Designing a nanobody against a Bacteroidota toxin

The target is a toxin from Bacteroidota, and the sequence used here may be just one domain of it. The site is a helical face together with a strand near the toxin's N-terminus. The binder is a 113-residue nanobody, numbered sequentially along its chain rather than by an antibody scheme. All structures and changes in binding are computed, not measured.

Target sequence: MAKYRLSNTAKEDLIRIHHYGVQKFGLQQADEYFETFFEYFEVIARRPYSFEAVDFIKKGYRRFVCGSDSIYYKVNEQTVDIMAIVGQQDLKNKL

Starting binder: DVQLQASGGGSVQAGGSLRLSCVASQNINSFLFMGWYRQVPGSQRERVALILLRYISSAGSVEGRFTISRDNAKNSIYLQMNNLKPEDSAVYYCRAITNTAYWGQGTQVTVSS

Backbone model:
């Protein structure tokens, strides 16, 4: 059974992204983008090996690109762990 | 795991009011997100109203008519629905996000003209 789980880092990333979106684009757009992430998490959980492996960044990690943000995750036996959600400039700090 | 119990649905005439409740099996203080969604058979679930951290939002179609609220002491959220319309008829679901997403069982709301 394919499931996903958010790491604490990924939760903090979602909070940061939503807060930024509220300030820049307004609450409605920020909420829509937030919900879109959960659609992406479901896609990742259903097809965990369909997206780019990024072992050169961190061993065992994969990446799903969505807009200007990237979702970094790893696959466990029965779950996908969402490890971070980062913009391009934050990559090395999050991984 | 988190269990979510939704209640308060029922039948009401257009213009009436209902209050939905959703009780979580755990402390909701640390939840990332709680909210209400609704679904008409054959359609996707759609967003109704959300509490994300301290932000409260609602879909445009229910703006001004529905109010979401939270009571941390009772581990509950509520949806106050006023001036109900037949197009509000649906199964209403509560949702919570901790480290993953949980859904409650739905409660049916039926609004007759």

At the start, the binder's CDR1 and CDR2 lie against target helix residues including Ile15, His18, Asp31 and Phe34, and CDR3 reaches Phe38 and the strand at Tyr4 and Leu6. Each trial applies one or more swaps to the baseline, the best design so far.

Trial 1 is Leu52Ser/Ser57His/Asn99Leu. In CDR2, Leu52 packs against target His18 and Phe34, while Ser57 touches Leu27 and hydrogen-bonds to Asp31. In CDR3, Asn99 makes a backbone hydrogen bond with target Leu6. Introducing these swaps decreases the predicted affinity. The variant has no reliable pose, and no one swap can be blamed.

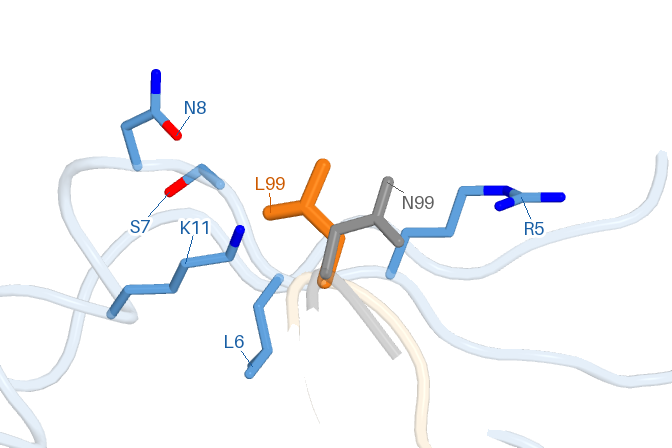
Asn99Leu laid onto the earlier design's pose, with the old side chain gray, the new one orange, and target Arg5, Leu6 and Lys11 among the residues in blue. Only one of the repeated predictions is pictured each time, with dashes for its possible hydrogen bonds; only those that persist from model to model count as bonds in the text.

Trial 2 is Asn99Tyr, at the residue whose backbone pairs with target Leu6. Predicted binding shows a loss relative to the baseline. No dependable pose emerges, possibly because a large ring is hard to fit where the two backbones meet.

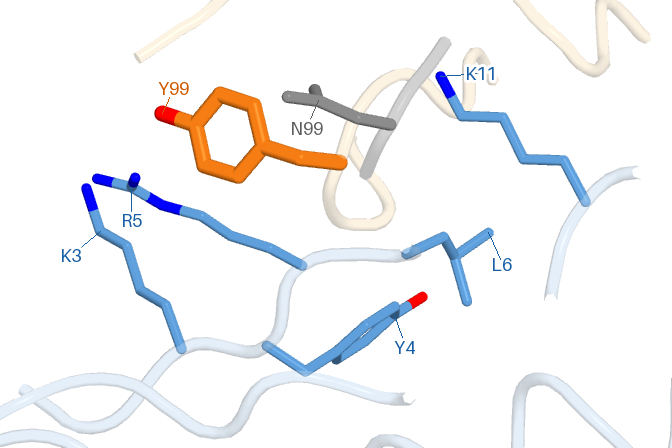
Asn99Tyr with target Tyr4, Arg5, Leu6 and Lys11.

Trial 3 is Ala101Tyr, in CDR3, where the alanine only grazes target Tyr4. Were the binder to take on this swap, the expected result would be weaker binding. The placement of the binder becomes uncertain, so the light contact may not mean there is room for a tyrosine.

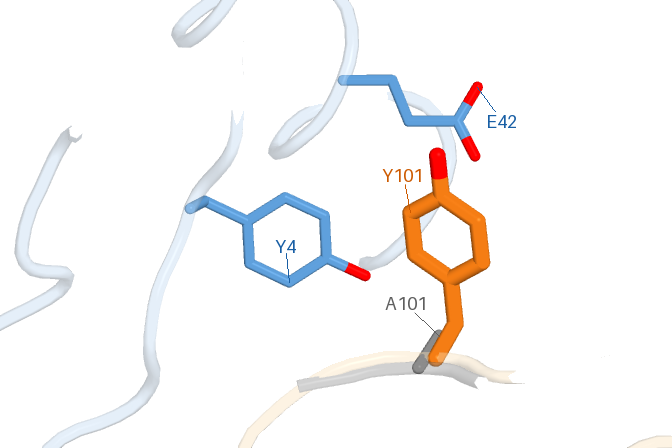
Ala101Tyr with target Tyr4 and Glu42.

Trial 4 is Phe33Lys, in CDR1, where the phenylalanine rests on target Phe34. Introducing it increases the predicted affinity, and the variant becomes the baseline. Lys33 still packs against Phe34 and adds salt bridges to target Asp31 and Glu35. Lysine probably suits this spot because its carbon chain can lie on the ring while its charged tip reaches the acids. In the binder's framework, Tyr37 moves its hydrogen bond from Glu35 to Asp31, and Arg47 leaves Glu35 to pack on Glu32.

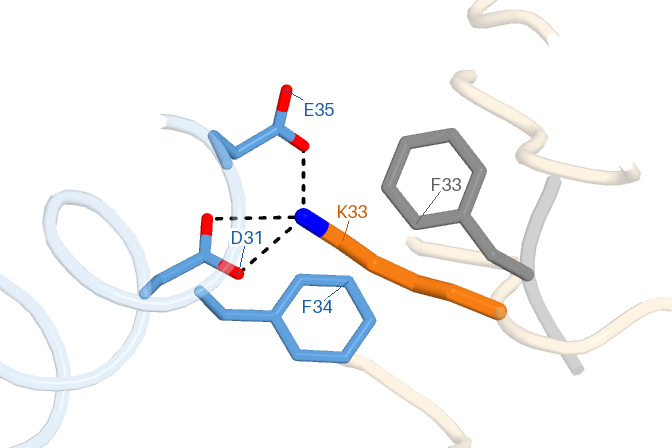
Phe33Lys with target Asp31, Phe34 and Glu35.

Trial 5 is Ile97Ala, at a CDR3 residue that sits against target Phe34 and Phe38. Here the computed result is a large loss relative to the baseline. No convincing pose remains. A methyl group is probably too small to cover this aromatic patch.

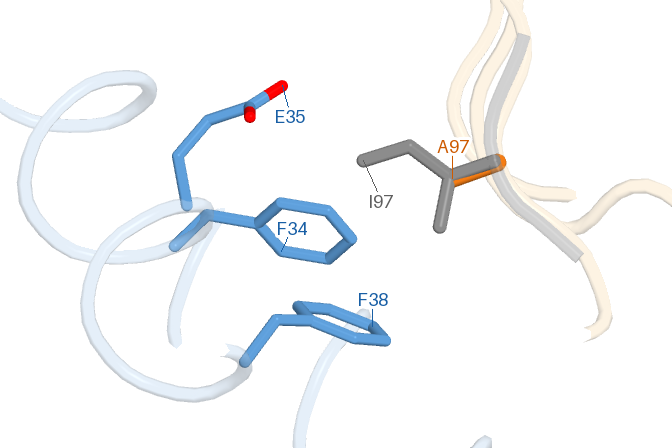
Ile97Ala laid onto the earlier design's pose, with target Phe34, Glu35 and Phe38.

Trial 6 is Thr100Arg, at a CDR3 residue with no steady target contact in the current baseline. With this swap, the expected result is a large improvement in binding, and it is carried forward. Arg100 packs against target Met1. Elsewhere, binder Tyr37 regains its hydrogen bond to Glu35, Arg47 makes a backbone hydrogen bond with Gln28, and Arg95 meets Glu35, while Ile97 leaves Phe34. The Met1 contact hardly explains so large a gain, which may reflect better seating of the whole interface.

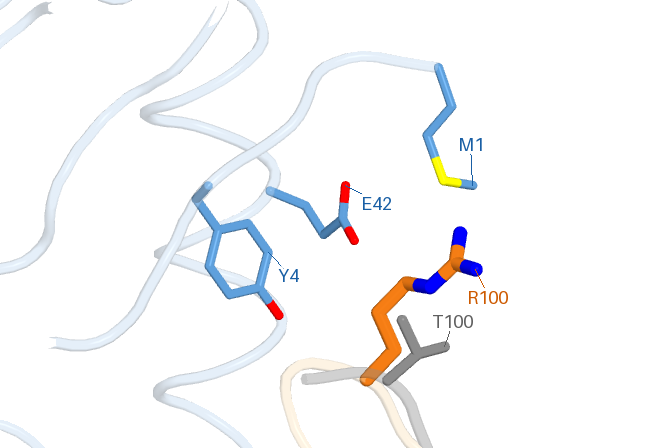
Thr100Arg with target Met1, Tyr4 and Glu42.

Trial 7 is Asn99Gly. In this baseline, Asn99 makes a backbone hydrogen bond with target Tyr4. Introducing glycine leaves the predicted affinity about the same, and the baseline stays. The hydrogen bond survives, suggesting that the asparagine side chain contributes little.

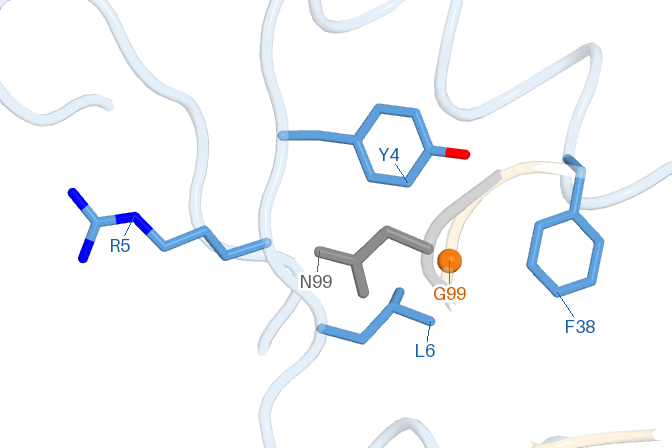
Asn99Gly with target Tyr4, Arg5, Leu6 and Phe38.

Trial 8 is Leu50Lys/Ala59Ile/Asn99Tyr. In CDR2, Leu50 packs against target Leu27 and Asp31, and Ala59 brushes Leu27 and Gln28. Asn99 has its backbone bond to Tyr4. Predicted binding falls far below the baseline, and the complex cannot be modelled with confidence. Asn99Tyr is a suspect after trial 2, but the other swaps may also contribute.

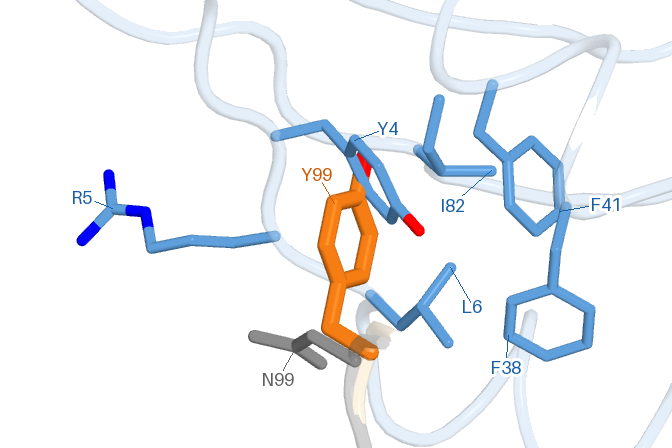
Asn99Tyr laid onto the earlier design's pose, with target Tyr4, Leu6, Phe38 and Phe41.

Trial 9 is Asn99Asp, again at the residue bonded through its backbone to target Tyr4. Were the binder to take it on, binding would be expected to change little, so the baseline stays. Asp99 keeps that bond, packs against target Leu6, hydrogen-bonds to its backbone and forms a salt bridge with Lys11. The cost of stripping water from a carboxylate may offset these additions.

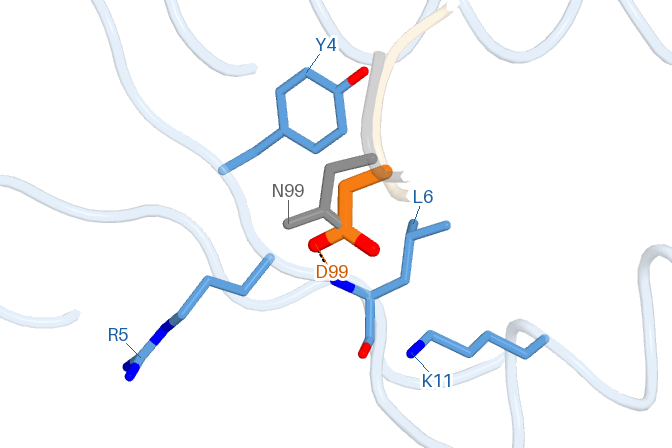
Asn99Asp with target Tyr4, Arg5, Leu6 and Lys11.

Trial 10 is Leu50Phe/Tyr55Arg/Ile97Thr. Leu50 touches target Leu27 and Asp31, Tyr55 in CDR2 lies on Ile15 and His19, and Ile97 meets Glu35 and Phe38. Introducing the three sharply decreases the predicted affinity. Phe50 keeps the old contacts and adds His18, Arg55 trades its packing for a hydrogen bond to His18, and Thr97 touches Phe34 and Phe38. Binder Leu32 loses Ile15, and Tyr37 loses its bond to Glu35. Reduced hydrophobic packing is a plausible cause, though the swaps cannot be separated.

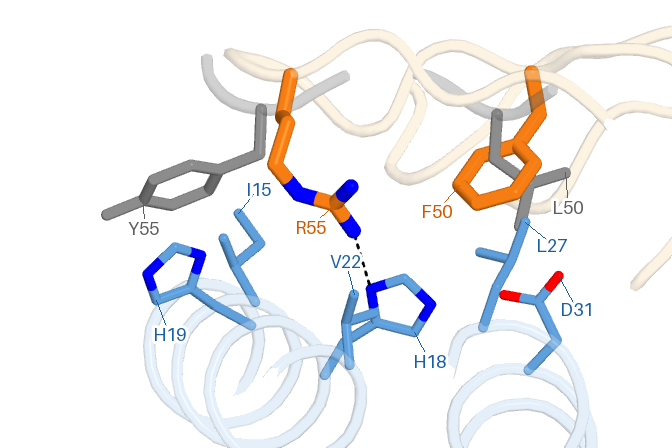
Leu50Phe/Tyr55Arg with target Ile15, His18, His19, Leu27 and Asp31.

Trial 11 is Leu52Gly, at the leucine lying against target His18 and Phe34. The computed result is a large loss of binding. Gly52 has no steady contact, and the pose shifts. Binder Tyr55 gains contacts with His18, His19 and Val22, but Lys33 loses its salt bridge to Glu35 and Leu32 leaves Phe38. The leucine seems to hold the binder in position.

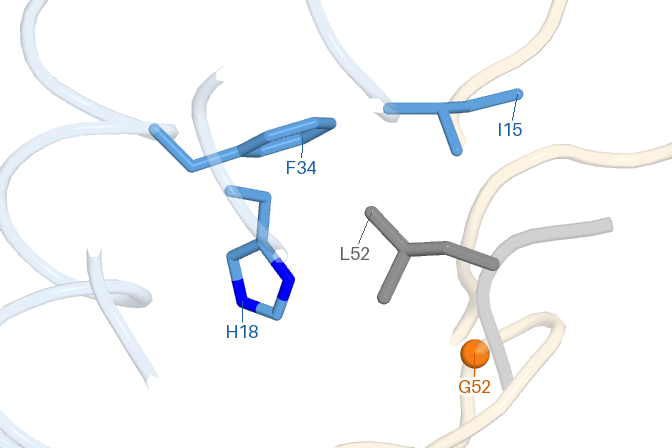
Leu52Gly with target Ile15, His18 and Phe34.

Trial 12 is Leu52Tyr, at the same contact with target His18 and Phe34. Were the binder to take this on, it would be expected to bind far more weakly. No trustworthy pose is found. Taken with the glycine result, this suggests a space that needs filling but cannot hold a tyrosine.

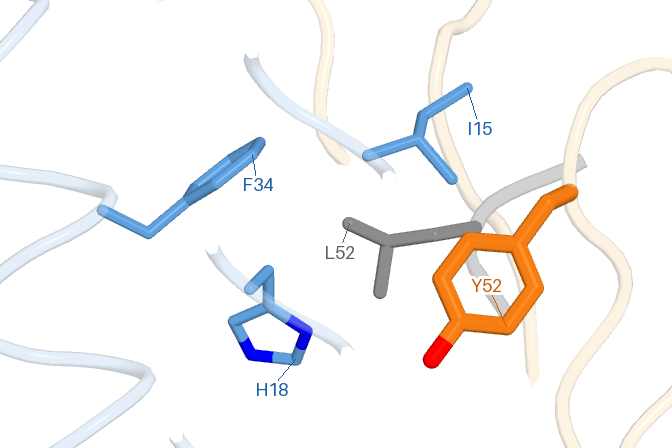
Leu52Tyr with target Ile15, His18 and Phe34.

Trial 13 is Arg100Tyr, replacing the arginine that touches target Met1. Introducing it greatly decreases the predicted affinity. Tyr100 packs against target Lys3 and Tyr4, and its CDR3 neighbors gain contacts, but binder Leu32 loses Phe38, Tyr37 loses Asp31 and Arg47 loses Leu27. Arginine's charge or flexibility may let CDR3 settle without straining the rest of the interface, though the contacts do not establish this.

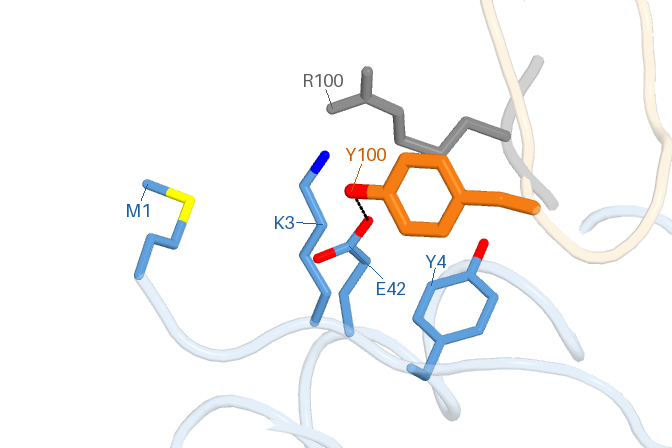
Arg100Tyr with target Met1, Lys3, Tyr4 and Glu42.

Trial 14 is Lys33Tyr, at the lysine that bridges target Asp31 and Glu35 and lies on Phe34. Predicted binding is far below the baseline, with no reliable pose. Like the original phenylalanine, tyrosine offers the two acids no positive charge, which is the likely problem.

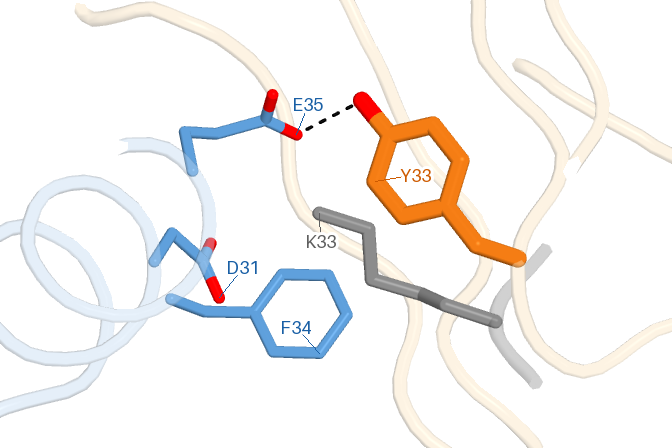
Lys33Tyr with target Asp31, Phe34 and Glu35.

Trial 15 is Leu32Ile/Tyr55Asp/Ser58Thr. Leu32 in CDR1 nestles among target Lys11, Leu14, Ile15, Phe34 and Phe38, Tyr55 covers Ile15 and His19, and Ser58 in CDR2 skims Leu27. Together these swaps would be expected to cause a large loss of binding. Ile32 retains only Phe38, Asp55 scarcely reaches Ile15, and Thr58 stays marginal. Lost packing at 32 and 55 probably matters, though neither swap is tested alone.

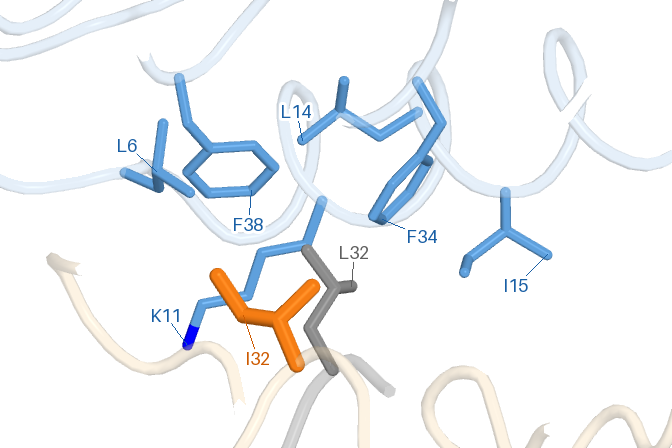
Leu32Ile with target Lys11, Leu14, Ile15, Phe34 and Phe38.

Trial 16 is Lys33Tyr/Tyr55Arg/Asn99Asp. Lys33 engages target Asp31, Phe34 and Glu35, Tyr55 packs on Ile15 and His19, and Asn99 bonds to Tyr4. Introducing this set sharply decreases the predicted affinity and leaves the pose unresolved. Lys33Tyr could be enough to explain this, given its effect alone.

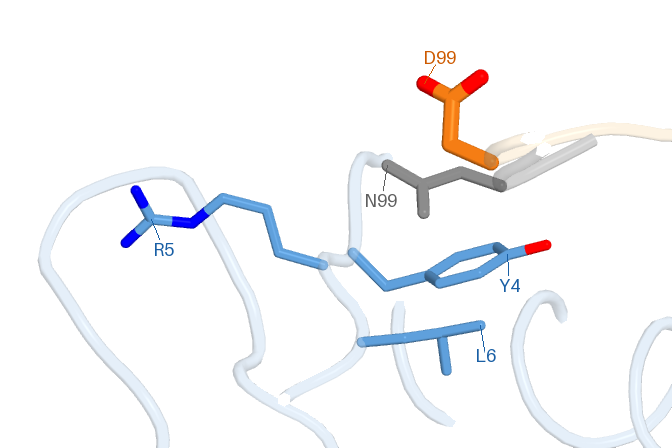
Asn99Asp laid onto the earlier design's pose, with target Tyr4, Arg5 and Leu6.

Trial 17 is Leu53Gly/Asn99Asp/Ala101Pro. Leu53 in CDR2 packs against target Ile15, Asn99 has its backbone bond to Tyr4, and Ala101 has no steady contact. The computed result is a gain in binding, and this variant becomes the baseline. Gly53 only grazes Ile15, Asp99 repeats its contacts with Tyr4, Leu6 and Lys11, and Pro101 packs against Phe38. Binder Arg100 now lies on Tyr4 and hydrogen-bonds to its backbone, while Arg54 loses a salt bridge to target Glu12. Proline may stiffen CDR3 in a useful shape. However, Asn99Asp is neutral alone and the other two swaps are not isolated, so the credit belongs to the set.

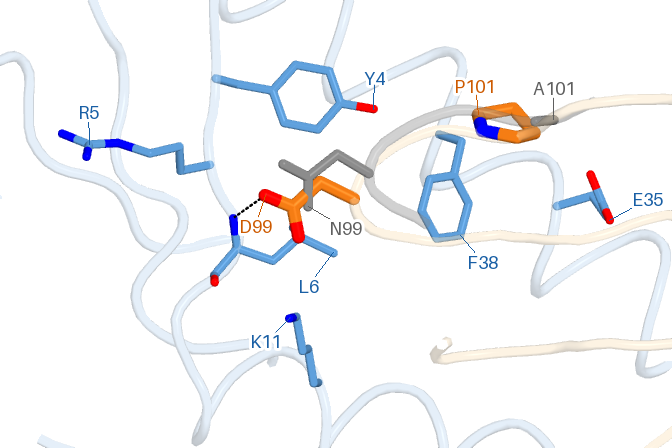
Asn99Asp/Ala101Pro with target Tyr4, Leu6, Lys11, Glu35 and Phe38.

Trial 18 is Ile97Leu, where the isoleucine now touches target Phe38. Were the binder to take it on, the expected result would be a loss of binding, so the baseline stays. Leu97 reaches both Phe34 and Phe38, but binder Tyr37 loses its hydrogen bonds to Asp31 and Glu35, and Arg47 loses its bond to Gln28. The different branching may nudge the framework out of place.

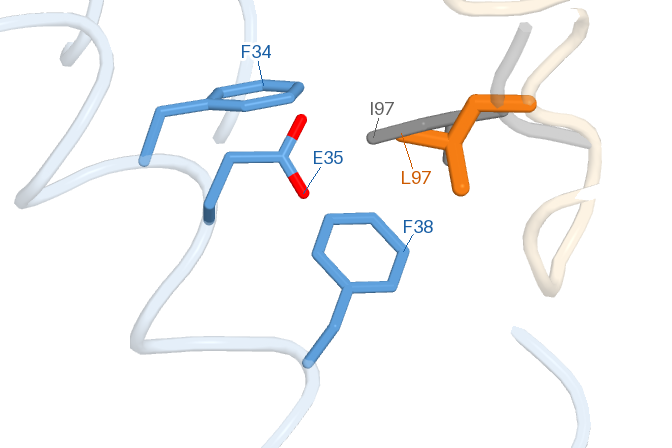
Ile97Leu with target Phe34, Glu35 and Phe38.

The best design overall comes from trial 17 and carries Phe33Lys/Leu53Gly/Asn99Asp/Thr100Arg/Ala101Pro. It is predicted to bind far better than the starting binder, with a confidently modelled interface.

Final binder: DVQLQASGGGSVQAGGSLRLSCVASQNINSFLKMGWYRQVPGSQRERVALILGRYISSAGSVEGRFTISRDNAKNSIYLQMNNLKPEDSAVYYCRAITDRPYWGQGTQVTVSS

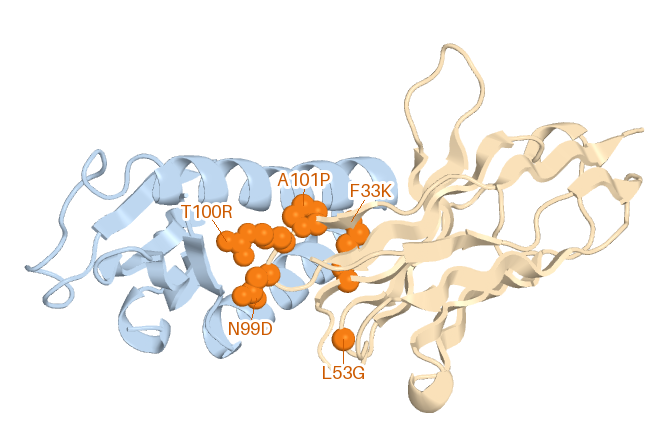
The whole final complex, with the target pale blue, the binder pale orange and the side chains that differ from the start as orange spheres.

The predictions favor a binder that meets target Asp31 and Glu35 with positive charge and hydrogen bonds. That means lysine rather than an aromatic residue at binder position 33, supported by Tyr37, Arg47 and Arg95. The target's hydrophobic patch around Ile15, Phe34 and Phe38 favors closely fitted aliphatic side chains: leucine at 52, isoleucine at 97 and probably leucine at 32. Tyr55 also seems worth keeping, although it is changed only in combinations.

Along the target's strand, the predictions favor a small residue at binder position 99 that preserves the backbone hydrogen bond, and arginine at 100. Proline at 101 and glycine at 53 are supported only as a set with Asp99. They argue against tyrosine at 33, 52 and 99 through 101, against shrinking 52 or 97, and against swaps that add local contacts while loosening the hold on Asp31 and Glu35.